Engineer: What is the target?

Analyst: It is the excisionase of ICEBs1, a mobile genetic element from Bacillota. The binder is a helical miniprotein of 87 residues.

Engineer: The target sequence is MVSTELFIKAAEIAKVMGKSKSYGYKIVRELNKELAQKGYMIVEGQTNRQYFYERFYGLIPAKGDD

The starting binder is SLVAVVEDIIEELEKAKPYNDAELMDQAIQTVTEFANSVKSGDLSPSILRNLIRRLKNLLRKLKAKGATQDAVFLIEYVITAIERML

Where do they meet?

Analyst: The binder's first and fourth helices lie against a helical stretch of the target that includes K21, S22, Y25, K26 and R29, beside a loop carrying E44 and G45. Every structure here, and every verdict on whether binding rises, falls or holds, is computed rather than measured.

Engineer: Each step changes the binder and is compared with the working design, the best one so far. To begin, estimate whether V5→Y improves, impairs or maintains binding.

Analyst: It likely impairs binding severely. V5, on the first helix, rests against the target's Y25. With tyrosine there, the prediction finds no reliable arrangement for the complex, perhaps because the ring is too bulky for the space. V5 stays.

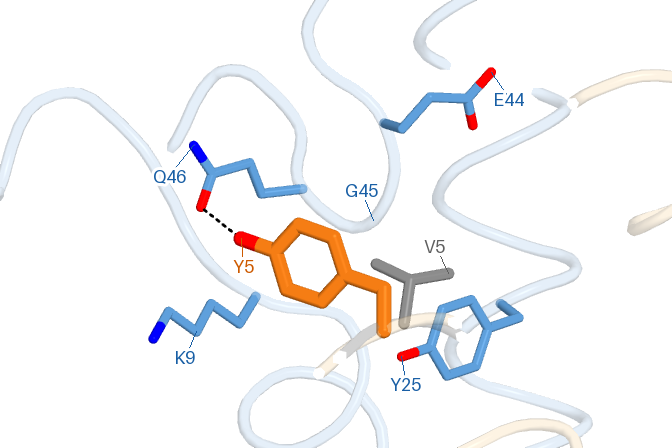
V5→Y near the target's Y25, E44 and G45, with the old side chain gray, the new one orange and target residues blue. These views use one predicted model apiece and draw its polar contacts as dashes; the text counts only contacts that most of the models share.

Engineer: Would D8→Q + D71→R + A82→N count as affinity-maturing?

Analyst: No, predicted affinity erodes sharply, and the binder's placement becomes uncertain. D8 on the first helix forms a salt bridge with the target's K21 and a hydrogen bond with Y25. On the fourth helix, D71 pairs with the target's K26, while A82 has no lasting contact. Removing one negative charge and reversing another plausibly suits these lysines poorly, but the changes come together, so none can be singled out.

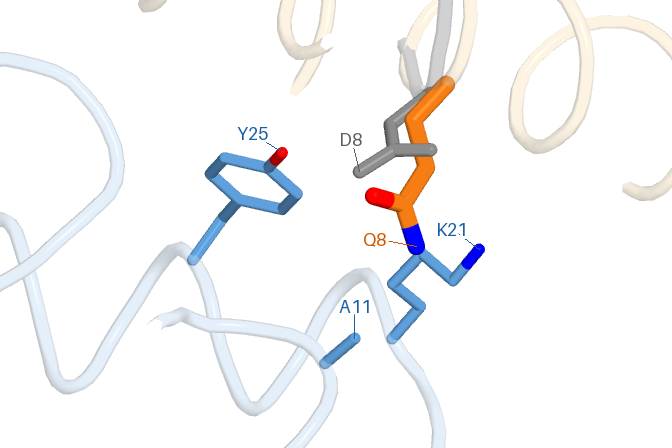
D8→Q laid onto the earlier design's pose, near the target's K21 and Y25.

Engineer: Is binding worse or better with V5→A?

Analyst: Much worse, by prediction, again without a dependable binding mode. Alanine probably cannot reach the target's Y25 as valine does. Since tyrosine also fares badly, the position seems sensitive to size in both directions.

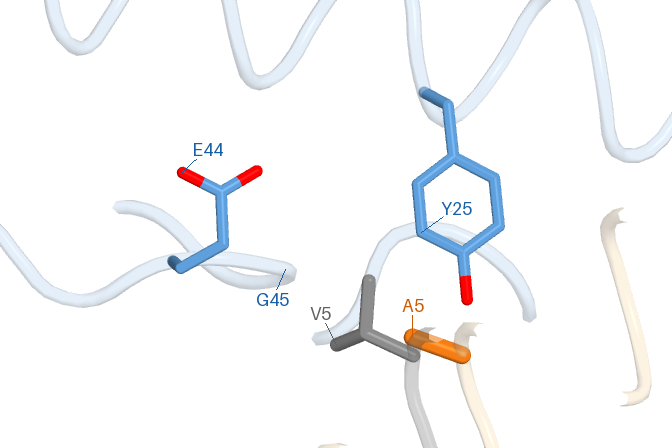
V5→A near the target's Y25, E44 and G45.

Engineer: What is your estimate for F74→R?

Analyst: It likely impairs binding heavily. F74, on the fourth helix, lies against the target's Y25 and K26, and the arginine variant cannot be placed with confidence. It gives up an aromatic surface and brings positive charge near a lysine, either of which could hurt. The starting binder remains the working design.

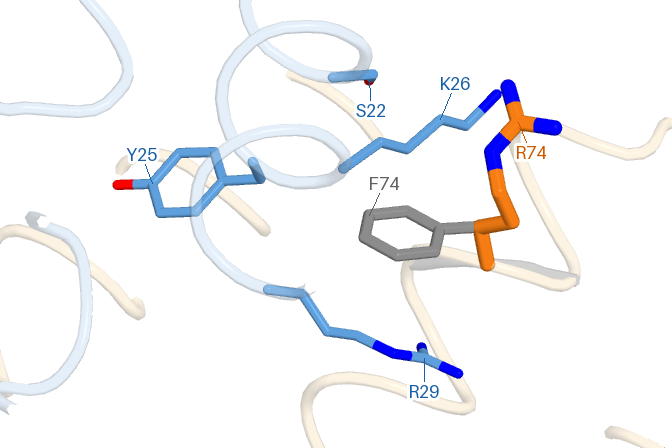
F74→R laid onto the earlier design's pose, near the target's S22, Y25, K26 and R29.

Engineer: Does V5→M + F74→Y + R85→Q mature affinity?

Analyst: Yes, predicted affinity rises greatly, and this becomes the working design. M5 keeps the target's Y25 and also reaches E44. Y74 sits against the target's S22, Y23 and K26, leaving the Y25 contact that phenylalanine had. Q85, late in the fourth helix, only grazes E44, where arginine made a salt bridge.

Other contacts shift too. The binder's L2 meets E44, D71 hydrogen-bonds to S20, and E12 replaces E11 in a salt bridge with K21. D8 stops leaning on Y25, and E12 loses its bond to the S22 backbone. This step alone cannot say which change deserves the credit.

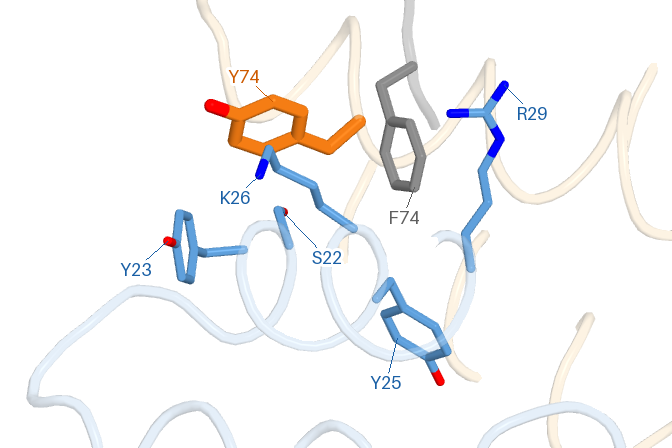
F74→Y near the target's S22, Y23, Y25 and K26.

Engineer: Is binding worse or better with Y74→F alone?

Analyst: Far worse in the prediction. The ring returns to the target's Y25 and K26, and the surrounding shifts reverse, including the binder's L2 contact with E44 and D71 bond to S20. That isolates the tyrosine's hydroxyl as important. It appears to favor a different seating of the binder, although no hydrogen bond from it is identified. Y74 stays.

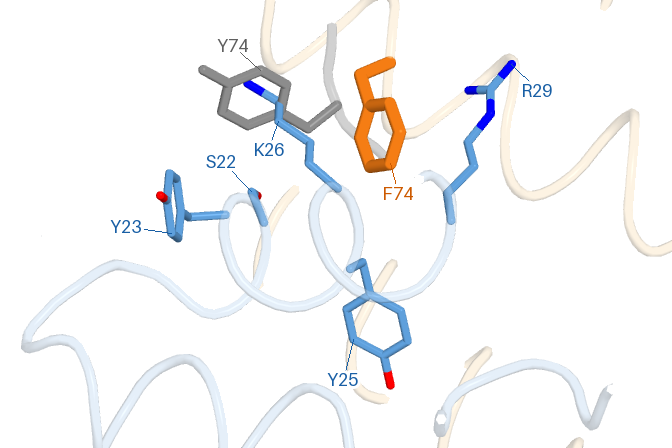
Y74→F near the target's S22, Y23, Y25 and K26.

Engineer: Estimate the effect of M5→V.

Analyst: It likely improves binding, and valine is carried forward. Both side chains touch the target's Y25, but valine's other neighbor is G45 rather than E44. A compact, branched group may fit between the ring and the loop better than flexible methionine does.

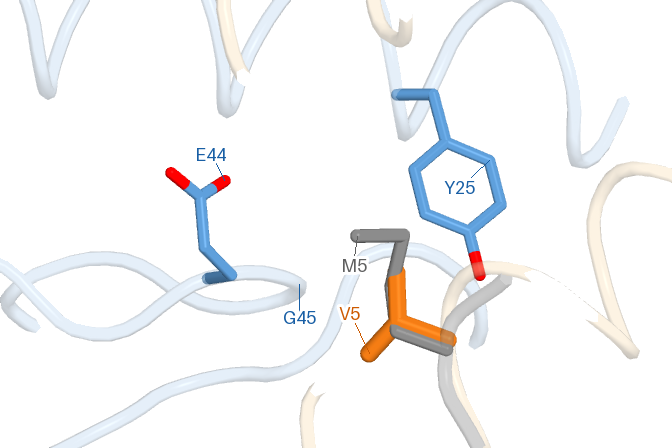
M5→V near the target's Y25, E44 and G45.

Engineer: Would D71→E + E77→N + Y78→F be affinity-maturing?

Analyst: No, modelled affinity drops steeply. All are on the fourth helix. E71 still touches the target's S22 but loses the hydrogen bond to S20. N77 stays against R29 without the salt bridge or backbone hydrogen bond. Y78 touches the target's Y25, V28 and R29 and hydrogen-bonds to E44 and the G45 backbone, whereas F78 keeps only Y25. The binder's V5 also loses Y25. The missing hydroxyl is a reasonable suspect, but it is not isolated here.

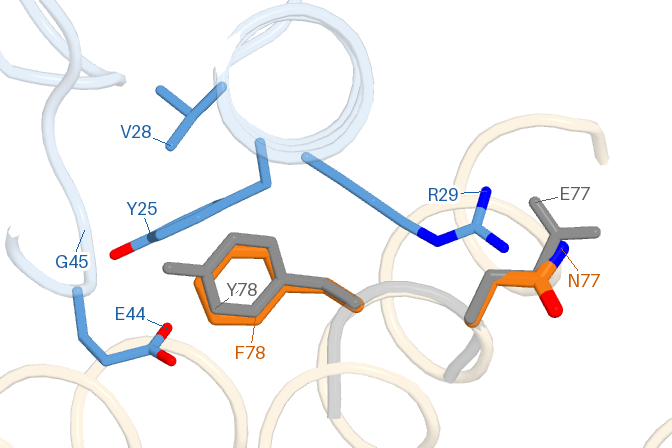
Y78→F + E77→N near the target's Y25, V28, R29, E44 and G45.

Engineer: Worse or better with L75→H?

Analyst: Predicted to be much worse. L75, on the fourth helix, rests against the target's S22, and with histidine no trustworthy complex emerges. A rigid, polar ring may fit badly where leucine offers a nonpolar surface, or it may disturb the binder's own packing.

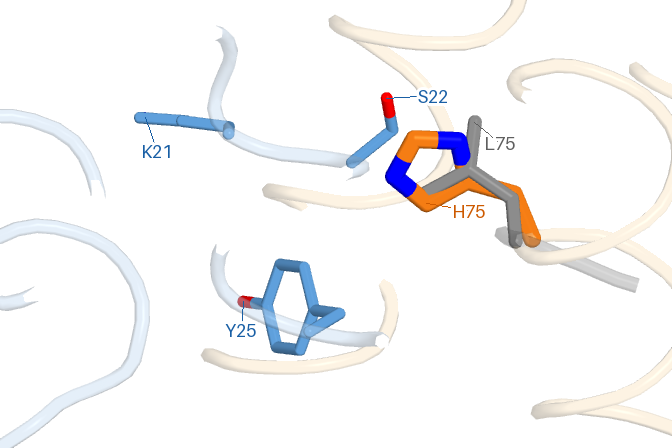
L75→H near the target's K21, S22 and Y25.

Engineer: How do you expect Y78→W to affect binding?

Analyst: It likely impairs it greatly. Tryptophan touches the target's Y25, R29 and E44 and makes a backbone hydrogen bond with R29, but loses V28 and the hydrogen bonds to E44 and G45. The binder's D8 gains contact with Y25, while L2 and V5 lose the target's loop and E77 loses its backbone bond to R29. A larger ring apparently cannot replace a hydroxyl that fastens the loop. Y78 stays.

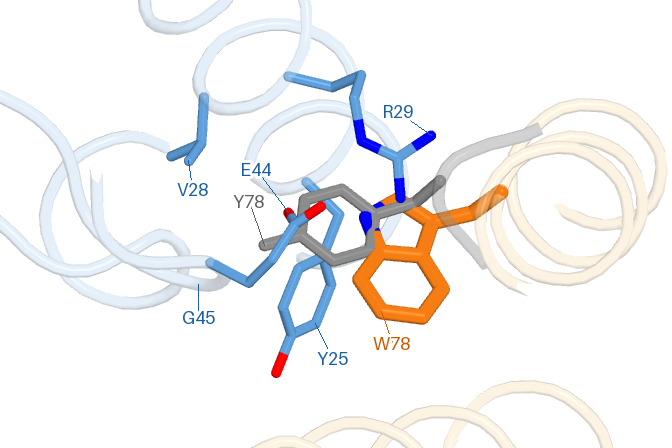
Y78→W near the target's Y25, V28, R29, E44 and G45.

Engineer: Does L2→V mature affinity?

Analyst: No, predicted affinity stays about flat. Either residue touches the target's E44 from the start of the first helix, so this contact seems not to need leucine's length. The working design keeps L2.

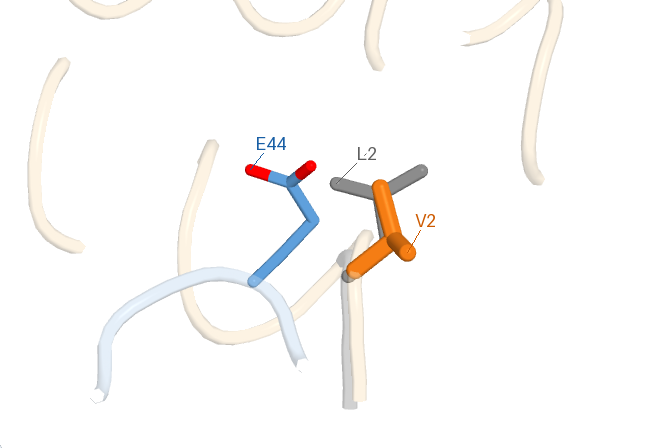
L2→V near the target's E44.

Engineer: Is binding worse or better with E77→R?

Analyst: Neither; it is predicted to be essentially unchanged. Arginine still lies against the target's R29, though the salt bridge and backbone hydrogen bond disappear. The contacts do not explain why reversing the charge costs so little, but exposed salt bridges often contribute less than their appearance suggests. E77 is retained.

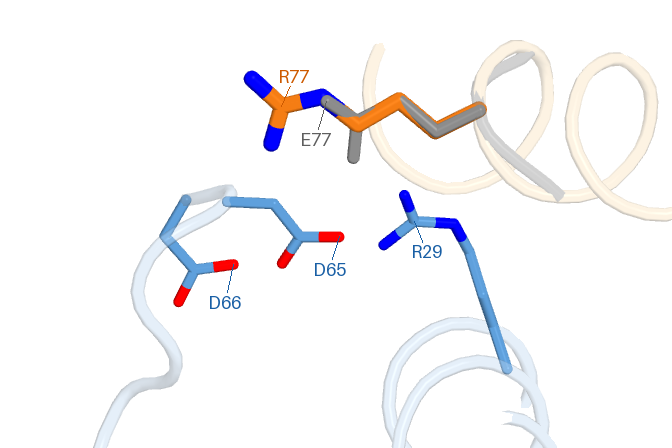
E77→R near the target's R29, D65 and D66.

Engineer: Estimate the effect of L2→I + I9→V + Y74→G.

Analyst: It likely impairs binding badly. On the first helix, I2 keeps the target's E44 and V9 keeps Y25. G74 has no side chain and loses S22, Y23 and K26; glycine also tends to destabilize helices. That is the likeliest cause given the earlier results at position 74, though the other changes may contribute.

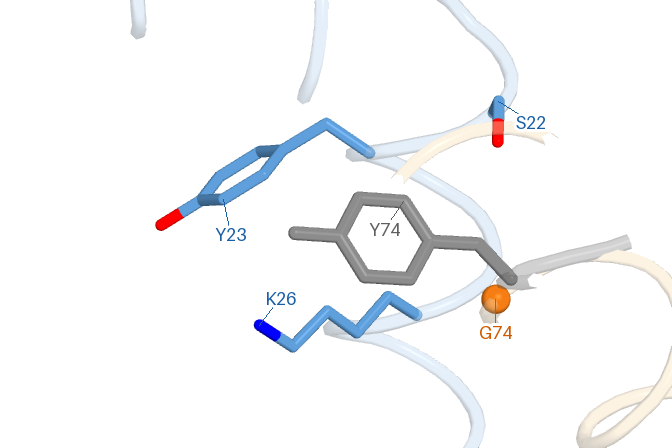
Y74→G near the target's S22, Y23 and K26.

Engineer: Would V5→H be affinity-maturing?

Analyst: No, computed affinity erodes considerably. Histidine keeps the target's G45 but loses Y25. Together with the tyrosine, alanine and methionine results, this suggests the position wants a modest nonpolar side chain that can sit snugly against Y25.

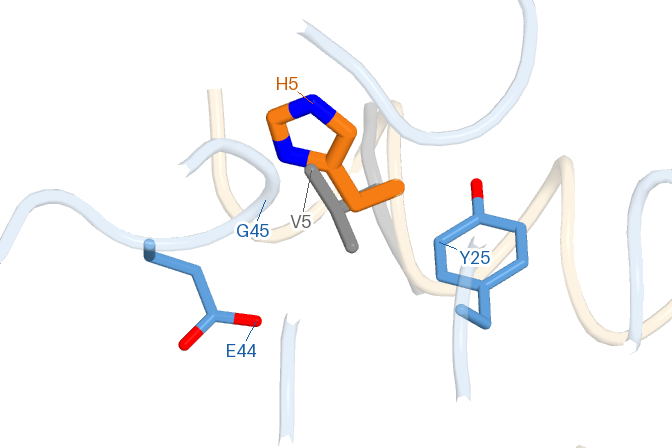
V5→H near the target's Y25, E44 and G45.

Engineer: Worse or better with Q85→R?

Analyst: Better, by prediction, and this becomes the working design. Glutamine scarcely meets the target's E44, whereas arginine forms a salt bridge with it and lies against I42. Its long chain and positive tip seem well matched to adjacent nonpolar and acidic residues. The binder's E77 loses its backbone bond to R29, but the balance is favorable.

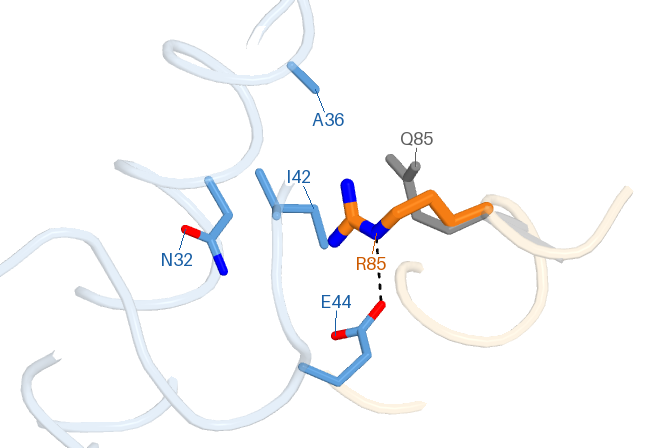
Q85→R near the target's I42 and E44.

Engineer: What is your estimate for A28→V + D43→N + T81→S?

Analyst: It likely maintains binding. The binder's positions 28, in the second helix, and 43, in a loop, have no persistent target contact before or after. On the fourth helix, S81 still touches the target's R29 but lacks threonine's hydrogen bond to it. That bond seems dispensable, at least in this combination. None of these changes is kept.

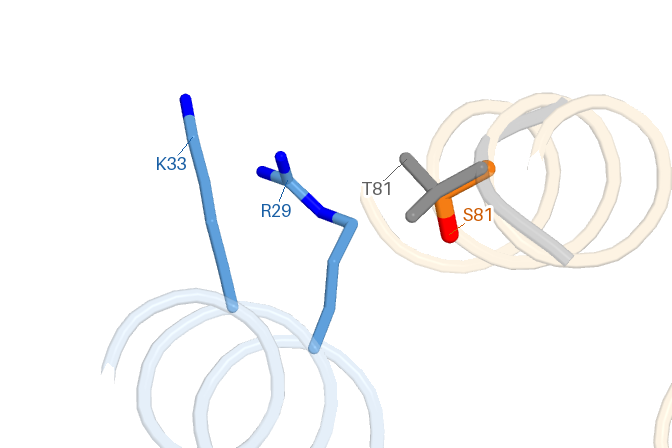
T81→S near the target's R29 and K33.

Engineer: Does E77→D mature affinity?

Analyst: No, expected affinity stays roughly level. The shorter aspartate remains against the target's R29, losing the salt bridge and gaining a backbone hydrogen bond. As with arginine, the result suggests this charge pair matters little. E77 stays.

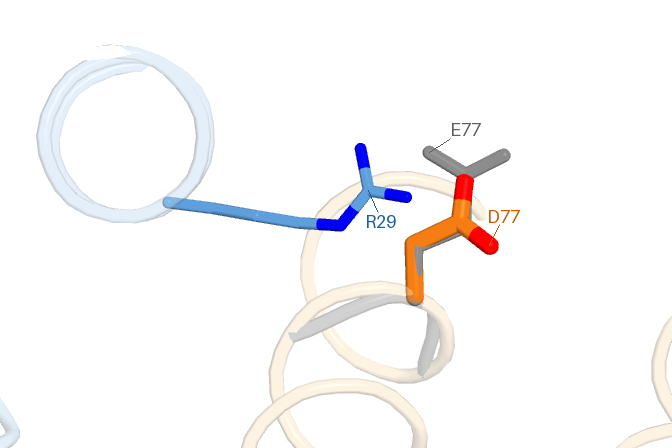
E77→D near the target's R29.

Engineer: Is binding worse or better with I9→T?

Analyst: Neither; the prediction is about the same. Threonine, branched like isoleucine, keeps the contact with the target's Y25. The binder's D8 also settles against Y25, and E77 regains its backbone bond to R29, which may offset the smaller nonpolar surface. I9 is retained.

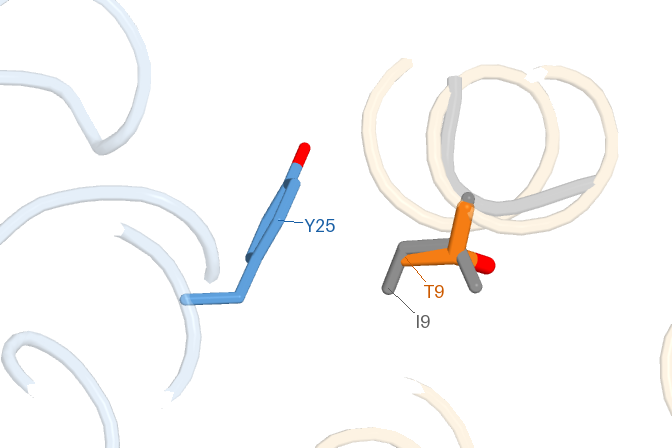
I9→T near the target's Y25.

Engineer: Which design comes out best overall?

Analyst: The one produced by Q85→R, with this sequence: SLVAVVEDIIEELEKAKPYNDAELMDQAIQTVTEFANSVKSGDLSPSILRNLIRRLKNLLRKLKAKGATQDAVYLIEYVITAIERML

It is predicted to bind far better than the start, with a confidently modelled interface. Because positions 5 and 85 return to their original residues, its only net change is F74→Y.

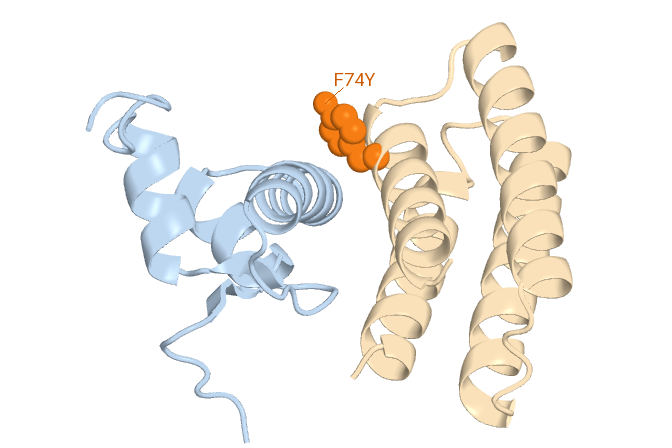
The whole final complex, with the target pale blue, the binder pale orange and the side chain that differs from the start as orange spheres.

Engineer: So what does this target want from a binder?

Analyst: The predictions favor tyrosines at binder positions 74 and 78, the first against the target's S22, Y23 and K26, and the second against Y25, V28 and R29 while hydrogen-bonding to E44 and the G45 backbone. They also favor valine at 5 between the target's Y25 and G45, leucine at 75 against S22, and arginine at 85 reaching I42 and E44. The binder's acidic D8 and E12 pair with K21, and D71 bonds to S20, though none is tested alone. Binder positions 2, 9, 77 and probably 81 allow some variation.

The predictions argue against rings or alanine at position 5, histidine at 75, and replacing either tyrosine, even with another aromatic residue.